# Minibinder design against Stage 0 sporulation protein A homolog

Target sequence: MIKVLIADDQELIRQSLEIVLNSKKDIEVSGIAADGQEVIQSVRKNKPDIVLMDVRMPKMDGVSCTKIIKEVYPQVKIIILTTFDDDEYVFNALKYGASGYLLKGVSMDELCDAIRTVYSGRAMINPDIAAKVLKLFSQMAQTNYTIPVEEKSIKALTKTEWKLIFQVEKGASNKEIADALNLSEGTVRNYLSAILNKLNLRDRTQLAIWAVQTGVQYNKSEDT

Starting binder: SDDDLSDDERERRRKEALLIRLSYVYIIIEALVDNYLPTVSQELKELMIESLEIIMKLAEKIGSPEAKALKKFARDLKKIIEQ

Predicted structure:
């Protein structure tokens, strides 16, 4: 019997998934959660085999929940469900130990097969999401292993400029960066131009590749 | 801060971060092979093969025992895709 926790902030989705999953002879819904804090509490209480985790939830997003759960309960498997192919979240979810990443629009048969696959110890990812990630990876390789940037230029970056670089590393558009940092798109363009000048980089593509290749931001964010 | 690290320590951390990213890309491709291979588009299949070749080249430059294992896994998976 595969024990499943459903974590989604939409009641209709939780109810629909619960009915369908409980109709299967090998799957049991052991709990529900409507926000990220409830997910953590329910995992502690119910110790499910699998969490079906919505990315966008109140209080704590599903990627952050994945990090916490996998640090404390590494045996719990996590399948991320999302309504859109948010490729910026895929690397972070996989980095933190998610075993699956699917669109919510998959059929119930596909979802049940994914639950069984992940329970068996294998990974599951939607092919369209995977294609976007692989295209980004291939682009990194085409520009060589390393883009050189002077150490003093790196030290000249402000905290706000680092926040913008984090978003660029994730592949965020100027609109997405503006929304995430509570800025106008015009202001984001001005920051981007200043960063490129400080680092002596030609364009946004070089900045994204440099950020990914160096790995500098992974270490700083984890240590603070 | 990172400004006090030696050049050797910075290089080690860069190689470790790269290895972690290569491993995640390998996991993505493995999942496609395990669950979708008969139905993947030719375009996606070519991306998978190209990505595994990149993993093998970069893992060789890293040279650690973990990277050597990843290179072997990537080579074996590429053979499966090409059959």
């Amino acid at each position: 019997m595969i024990k499943v926790l459903i974590a989604d902030d939409q009641e209709l989705i939780r109810q629909s998934l619960e009915i369908v999953l409980n109709s299967k002879k090998d799957i049991e819904v052991s709990g529900i959660a409507a926000d990220g804090q409830e997910v953590i509490q329910s995992v502690r209480k119910n110790k499910p085999d699998i969490v079906l985790m919505d990315v966008r939830m109140p209080k704590m997003d599903g990627v952050s929940c994945t990090k916490i759960i996998k640090e404390v309960y590494p045996q719990v498997k996590i399948i991320i469900l999302t309504t859109f192919d948010d490729d910026e979240y895929v690397f972070n979810a996989l980095k933190y130990g998610a075993s699956g990443y699917l669109l919510k629009g998959v059929s119930m048969d596909e979802l049940c097969d994914a639950i069984r696959t992940v329970y068996s110890g294998r990974a599951m990812i939607n092919p369209d999401i995977a294609a976007k990630v692989l295209k980004l990876f291939s682009q990194m390789a085409q520009t060589n292993y390393t883009i050189p940037v002077e150490e003093k230029s790196i030290k000249a970056l402000t905290k706000t400029e680092w926040k913008l670089i984090f978003q660029v590393e994730k592949g965020a558009s100027n609109k997405e960066i503006a929304d995430a940092l509570n800025l106008s798109e015009g202001t984001v363009r001005n920051y981007l131009s200043a960063i490129l000048n400080k680092l002596n980089l030609r364009d946004r593509t070089q900045l994204a590749i440099w950020a990914v290749q160096t790995g500098v931001q992974y270490n700083k964010s984890e240590d603070t | 801060s990172d400004d006090d690290l030696s050049d050797d320590e910075r290089e080690r951390r860069r190689k470790e971060a790269l290895l972690i990213r290569l491993s995640y890309v390998y996991i993505i491709i493995e999942a496609l092979v395990d669950n979708y291979l008969p139905t993947v588009s030719q375009e996606l299949k070519e991306l998978m093969i190209e990505s595994l070749e990149i993993i093998m080249k970069l893992a060789e430059k890293i040279g650690s025992p973990e990277a050597k294992a990843l290179k072997k896994f990537a080579r074996d998976l590429k053979k499966i895709i090409e059959q």

All structures and binding outcomes described here were computed, and none was measured in an assay.

## Contacts along both helices

The first variant combined Ile27→Val with Leu47→Phe, and the modelled interface deteriorated sharply. In binder helix 1, Ile27 had only grazed target Ala123, while Leu47 in helix 2 had packed against target Leu134 and Lys135. No reliable pose emerged, leaving the responsible mutation unidentified.

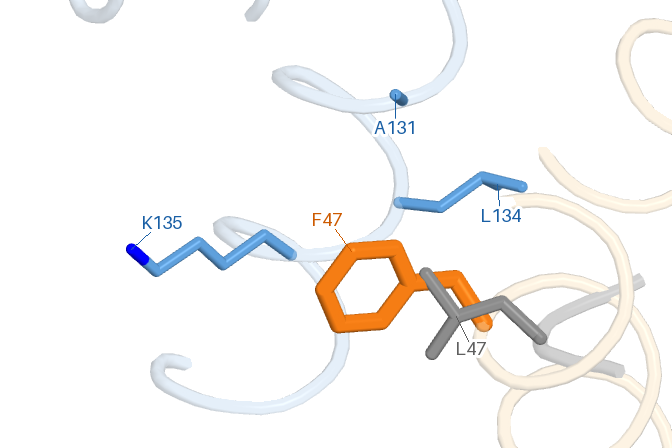
Leu47→Phe near target Leu134 and Lys135, with the old side chain gray, the new one orange and target residues blue. Only one of the repeated predictions is pictured each time, with dashes for its possible hydrogen bonds; the description keeps to bonds found in a majority of the models.

Asn35→Ser with Glu50→Arg was predicted to be harmless. The shorter serine still touched target Met124 but lost asparagine's hydrogen bond to the target Ala123 backbone. Arg50 merely brushed target Ser138 and Gln142, whereas glutamate had hydrogen-bonded to Ser138. Neither bond appeared essential.

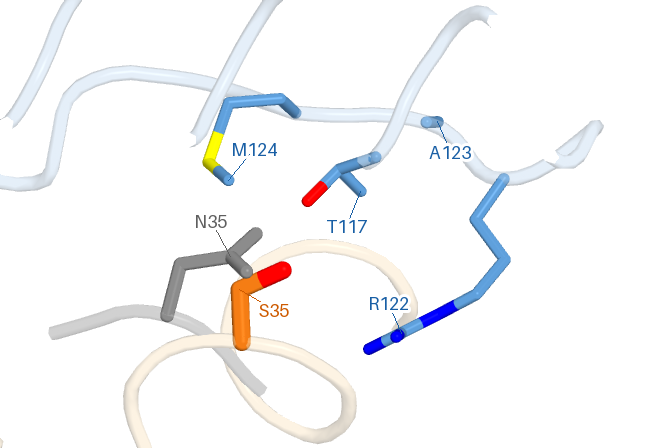
Asn35→Ser beside target Ala123 and Met124.

Leu47→Gly with Glu50→Lys ranked far lower and could not be placed with confidence. Glycine removed the side chain covering target Leu134 and Lys135, and it also tends to destabilize helices. Since position 50 had tolerated a positive charge in the previous variant, glycine was the likelier cause.

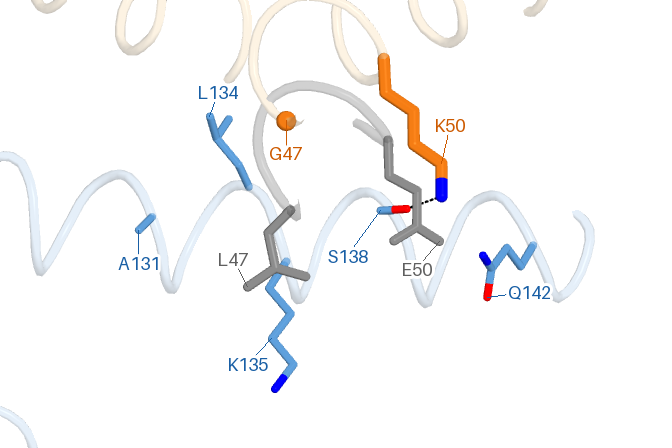
Leu47→Gly and Glu50→Lys near target Leu134, Lys135 and Ser138.

## The central face of helix 1

Tyr24→Ile with Leu32→Phe was far less likely to bind, by the model, and its pose was uncertain. Tyr24 had contacted target Leu94 and Lys95, hydrogen-bonding to the latter's backbone. Leu32 had nestled among target Ile125, Pro127 and Ala130, where a rigid ring may have been too bulky.

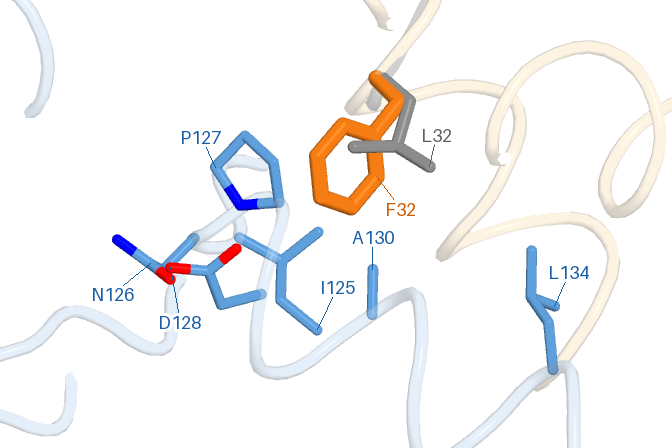
Leu32→Phe, overlaid on the earlier pose, near target Ile125, Pro127 and Ala130.

With Tyr24→Ile and Ala31→Ser, the modelled interface improved greatly, and this variant became the current lead. Ile24 gave up tyrosine's hydrogen bond but added target Phe91 to its packing partners. Alanine had simply touched target Ala123, whereas Ser31 packed against both Ala123 and Ile125 and hydrogen-bonded to their backbones, as a small hydroxyl can along a loop.

The pose shifted, separating binder Ile28 from target Ile125 and binder Leu44 from target Pro127. Because Ile24 was accommodated here, Phe32 became the main suspect in the preceding variant.

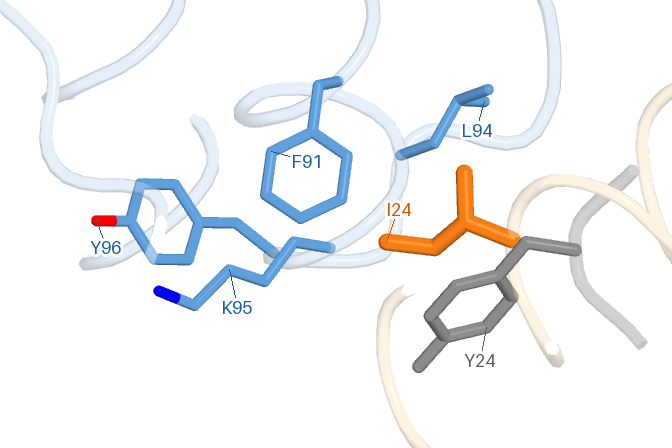
Tyr24→Ile beside target Phe91, Leu94 and Lys95.

Ile28→Tyr with Glu43→Asn was predicted to be very harmful, and no dependable pose remained. Ile28 had occupied a hydrophobic patch of target Leu94, Ala130 and Val133, which tyrosine may have overfilled. Asparagine also removed the charge behind Glu43's salt bridge to target Lys135.

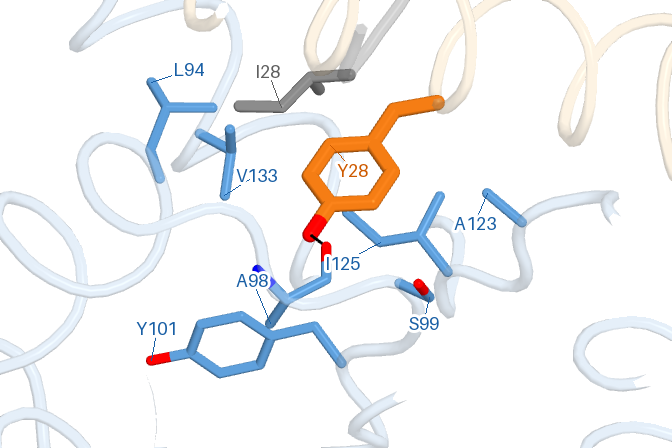
Ile28→Tyr near target Leu94, Ile125 and Val133.

## The target loops and adjoining helix

The modelled interaction weakened with Tyr36→Gln and Leu58→Val. Tyr36 had spanned target Met124 and Pro127, but glutamine reached only Pro127. Val58 preserved leucine's contact with target Tyr145. The loss of a broad aromatic surface was a plausible explanation, although neither mutation was tried alone.

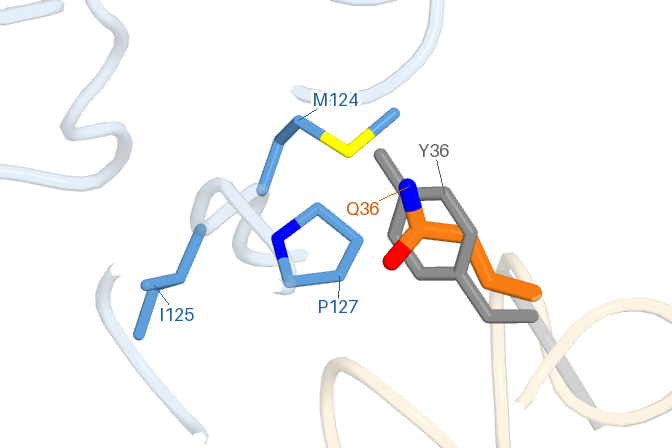
Tyr36→Gln beside target Met124 and Pro127.

Ala17→Tyr with Ser31→Tyr ranked far below the current lead and yielded no trustworthy pose. Ala17 had scarcely reached target Glu169 and Lys170. Ser31 had sat close against the backbone of target Ala123 and Ile125, where tyrosine probably could neither fit nor reproduce its hydrogen bonds.

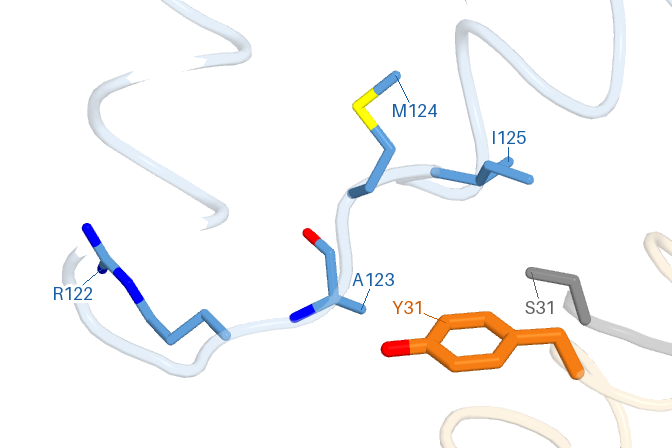
Ser31→Tyr near target Ala123, Met124 and Ile125.

Ile28→Trp with Leu47→Asn made binding much less likely, by the model, with the binder's placement unresolved. Tryptophan, like tyrosine, may have crowded target Leu94, Ala130 and Val133. However, polar asparagine also replaced the leucine lying against target Lys135, so either mutation could have contributed.

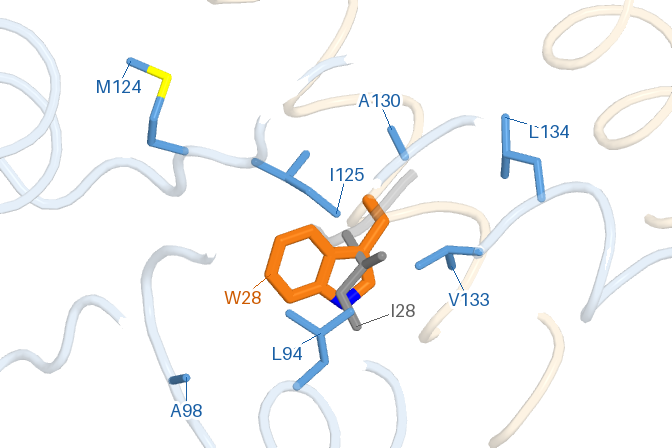
Ile28→Trp near target Leu94, Ala130 and Val133.

Under Ile29→Phe and Leu44→Trp, the modelled interface deteriorated severely and had no well-defined arrangement. Ile29 had touched target Leu134, and Leu44 had touched target Ala131. Two larger rings facing the same target helix may have prevented close approach.

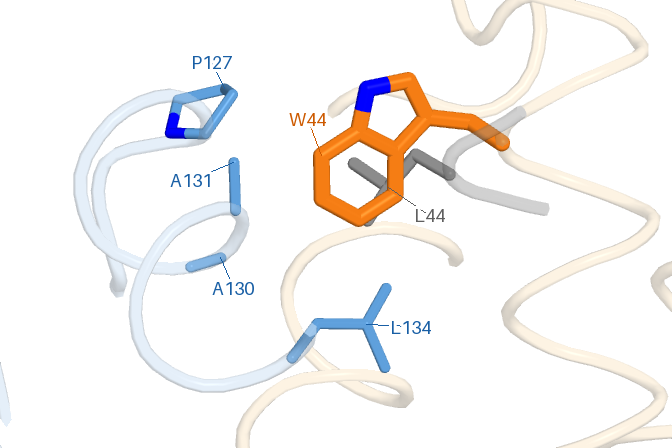
Leu44→Trp near target Ala131 and Leu134.

Ile20→Met with Ile28→Val left the ranking essentially unchanged, so the current lead was retained. Methionine packed against target Lys95, which Ile20 had only skimmed. Val28 kept target Ala130 and exchanged Leu94 and Val133 for Leu134, suggesting that this site accepted a smaller branched side chain.

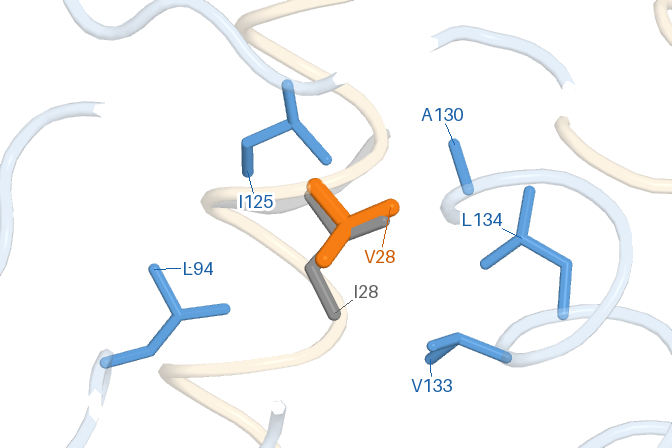
Ile28→Val among target Leu94, Ala130, Val133 and Leu134.

## Polar and hydrophobic contacts across the interface

Asp7→Arg with Leu47→Phe was predicted to be harmful. Asp7 had made marginal contact with target Gln217, and arginine found no steady partner. Phe47 packed on target Lys135 as leucine had, so a ring there did not always disrupt the pose. These contacts did little to explain the decline.

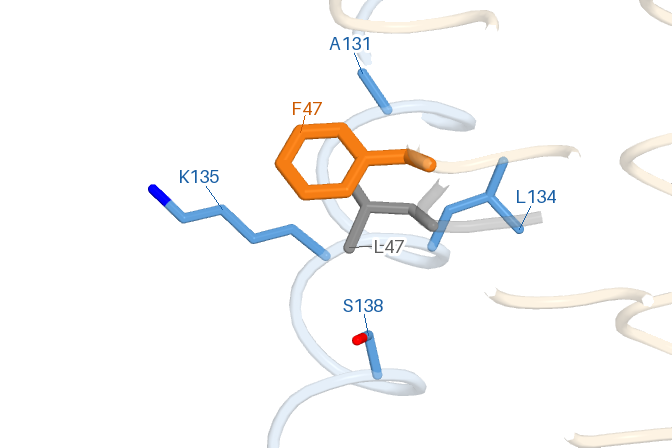
Leu47→Phe beside target Leu134 and Lys135.

Ser31→Ala with Asn35→Lys ranked lower. Ala31 retained only its packing on target Ala123, losing both backbone hydrogen bonds. Lys35 stayed against target Met124 and traded its bond to Ala123 for a salt bridge with target Asp113, while binder Ile28 regained target Ile125. The new contacts apparently did not compensate for the lost backbone bonds. Since losing Asn35's bond had been tolerated earlier, Ser31 seemed the more important residue.

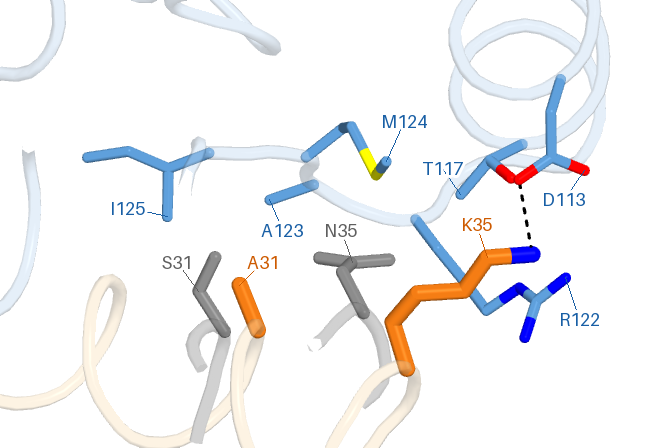
Ser31→Ala and Asn35→Lys near target Asp113, Ala123, Met124 and Ile125.

Ile24→Met with Lys57→Tyr gave a weaker modelled interaction. Met24 still packed against target Phe91, Leu94 and Lys95, and Tyr57 met target Tyr145 as lysine had. The unchanged partners offered no explanation, though flexible methionine generally pays a greater entropic cost on packing than isoleucine.

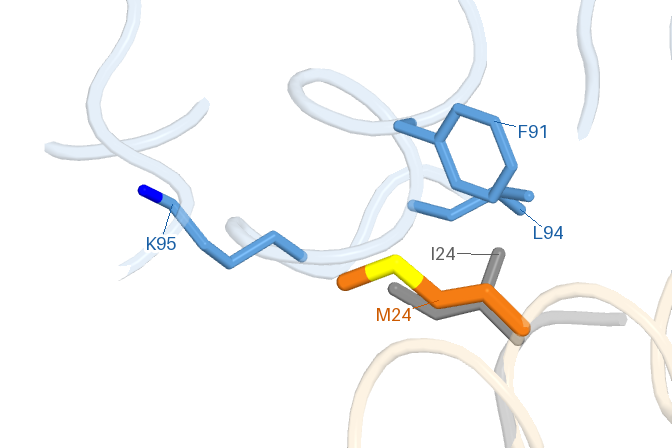
Ile24→Met beside target Phe91, Leu94 and Lys95.

Arg21→Ile with Ile28→Val was predicted to be helpful, and both mutations entered the current lead. Arginine had packed only on target Phe91, whereas Ile21 bridged target Phe91 and Phe137, placing a nonpolar side chain between two rings. Val28 again contacted target Ala130 and Leu134, and binder Ile54 lost touch with target Ser138. Val28 had earlier appeared in a neutral variant, which pointed to Ile21 without isolating its effect.

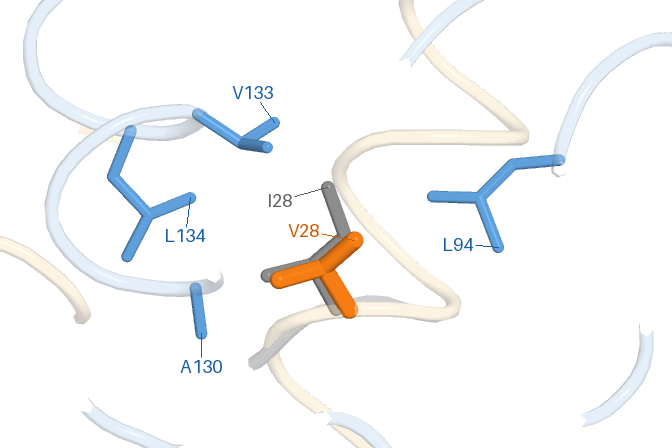
Ile28→Val among target Leu94, Ala130, Val133 and Leu134.

## The complete interface

The best design carried Arg21→Ile, Tyr24→Ile, Ile28→Val and Ala31→Ser. It ranked far higher than the starting binder and had a confidently predicted interface.

Final binder: SDDDLSDDERERRRKEALLIILSIVYIVIESLVDNYLPTVSQELKELMIESLEIIMKLAEKIGSPEAKALKKFARDLKKIIEQ

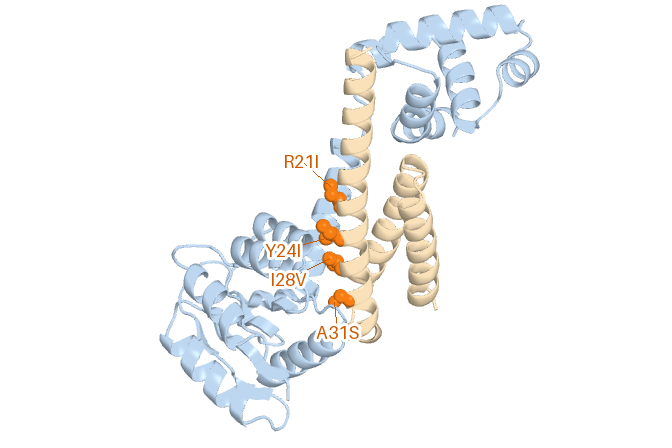
The final complex, with the target pale blue, the binder pale orange and side chains that differ from the start as orange spheres.

The predictions favored compact hydrophobic side chains along binder helix 1: Ile21 against target Phe91 and Phe137, Ile24 against target Phe91, Leu94 and Lys95, and valine or isoleucine at 28 against target Ala130. Binder Leu22, Val25, Ser51, Ile54 and Ile55 surrounded target Phe137, although these positions were never varied.

At the target's Ala123–Ile125 loop, the predictions favored a small hydrogen-bonding residue, Ser31, with Leu32 and Tyr36 packing nearby. Leucine remained the preferred residue at 47, against target Leu134 and Lys135, while polar positions 35 and 50 allowed some substitution.

The predictions argued against aromatic rings at binder positions 28, 29, 31, 32 and 44, and against glycine or asparagine at 47, with the caution that each was tried only alongside a second mutation.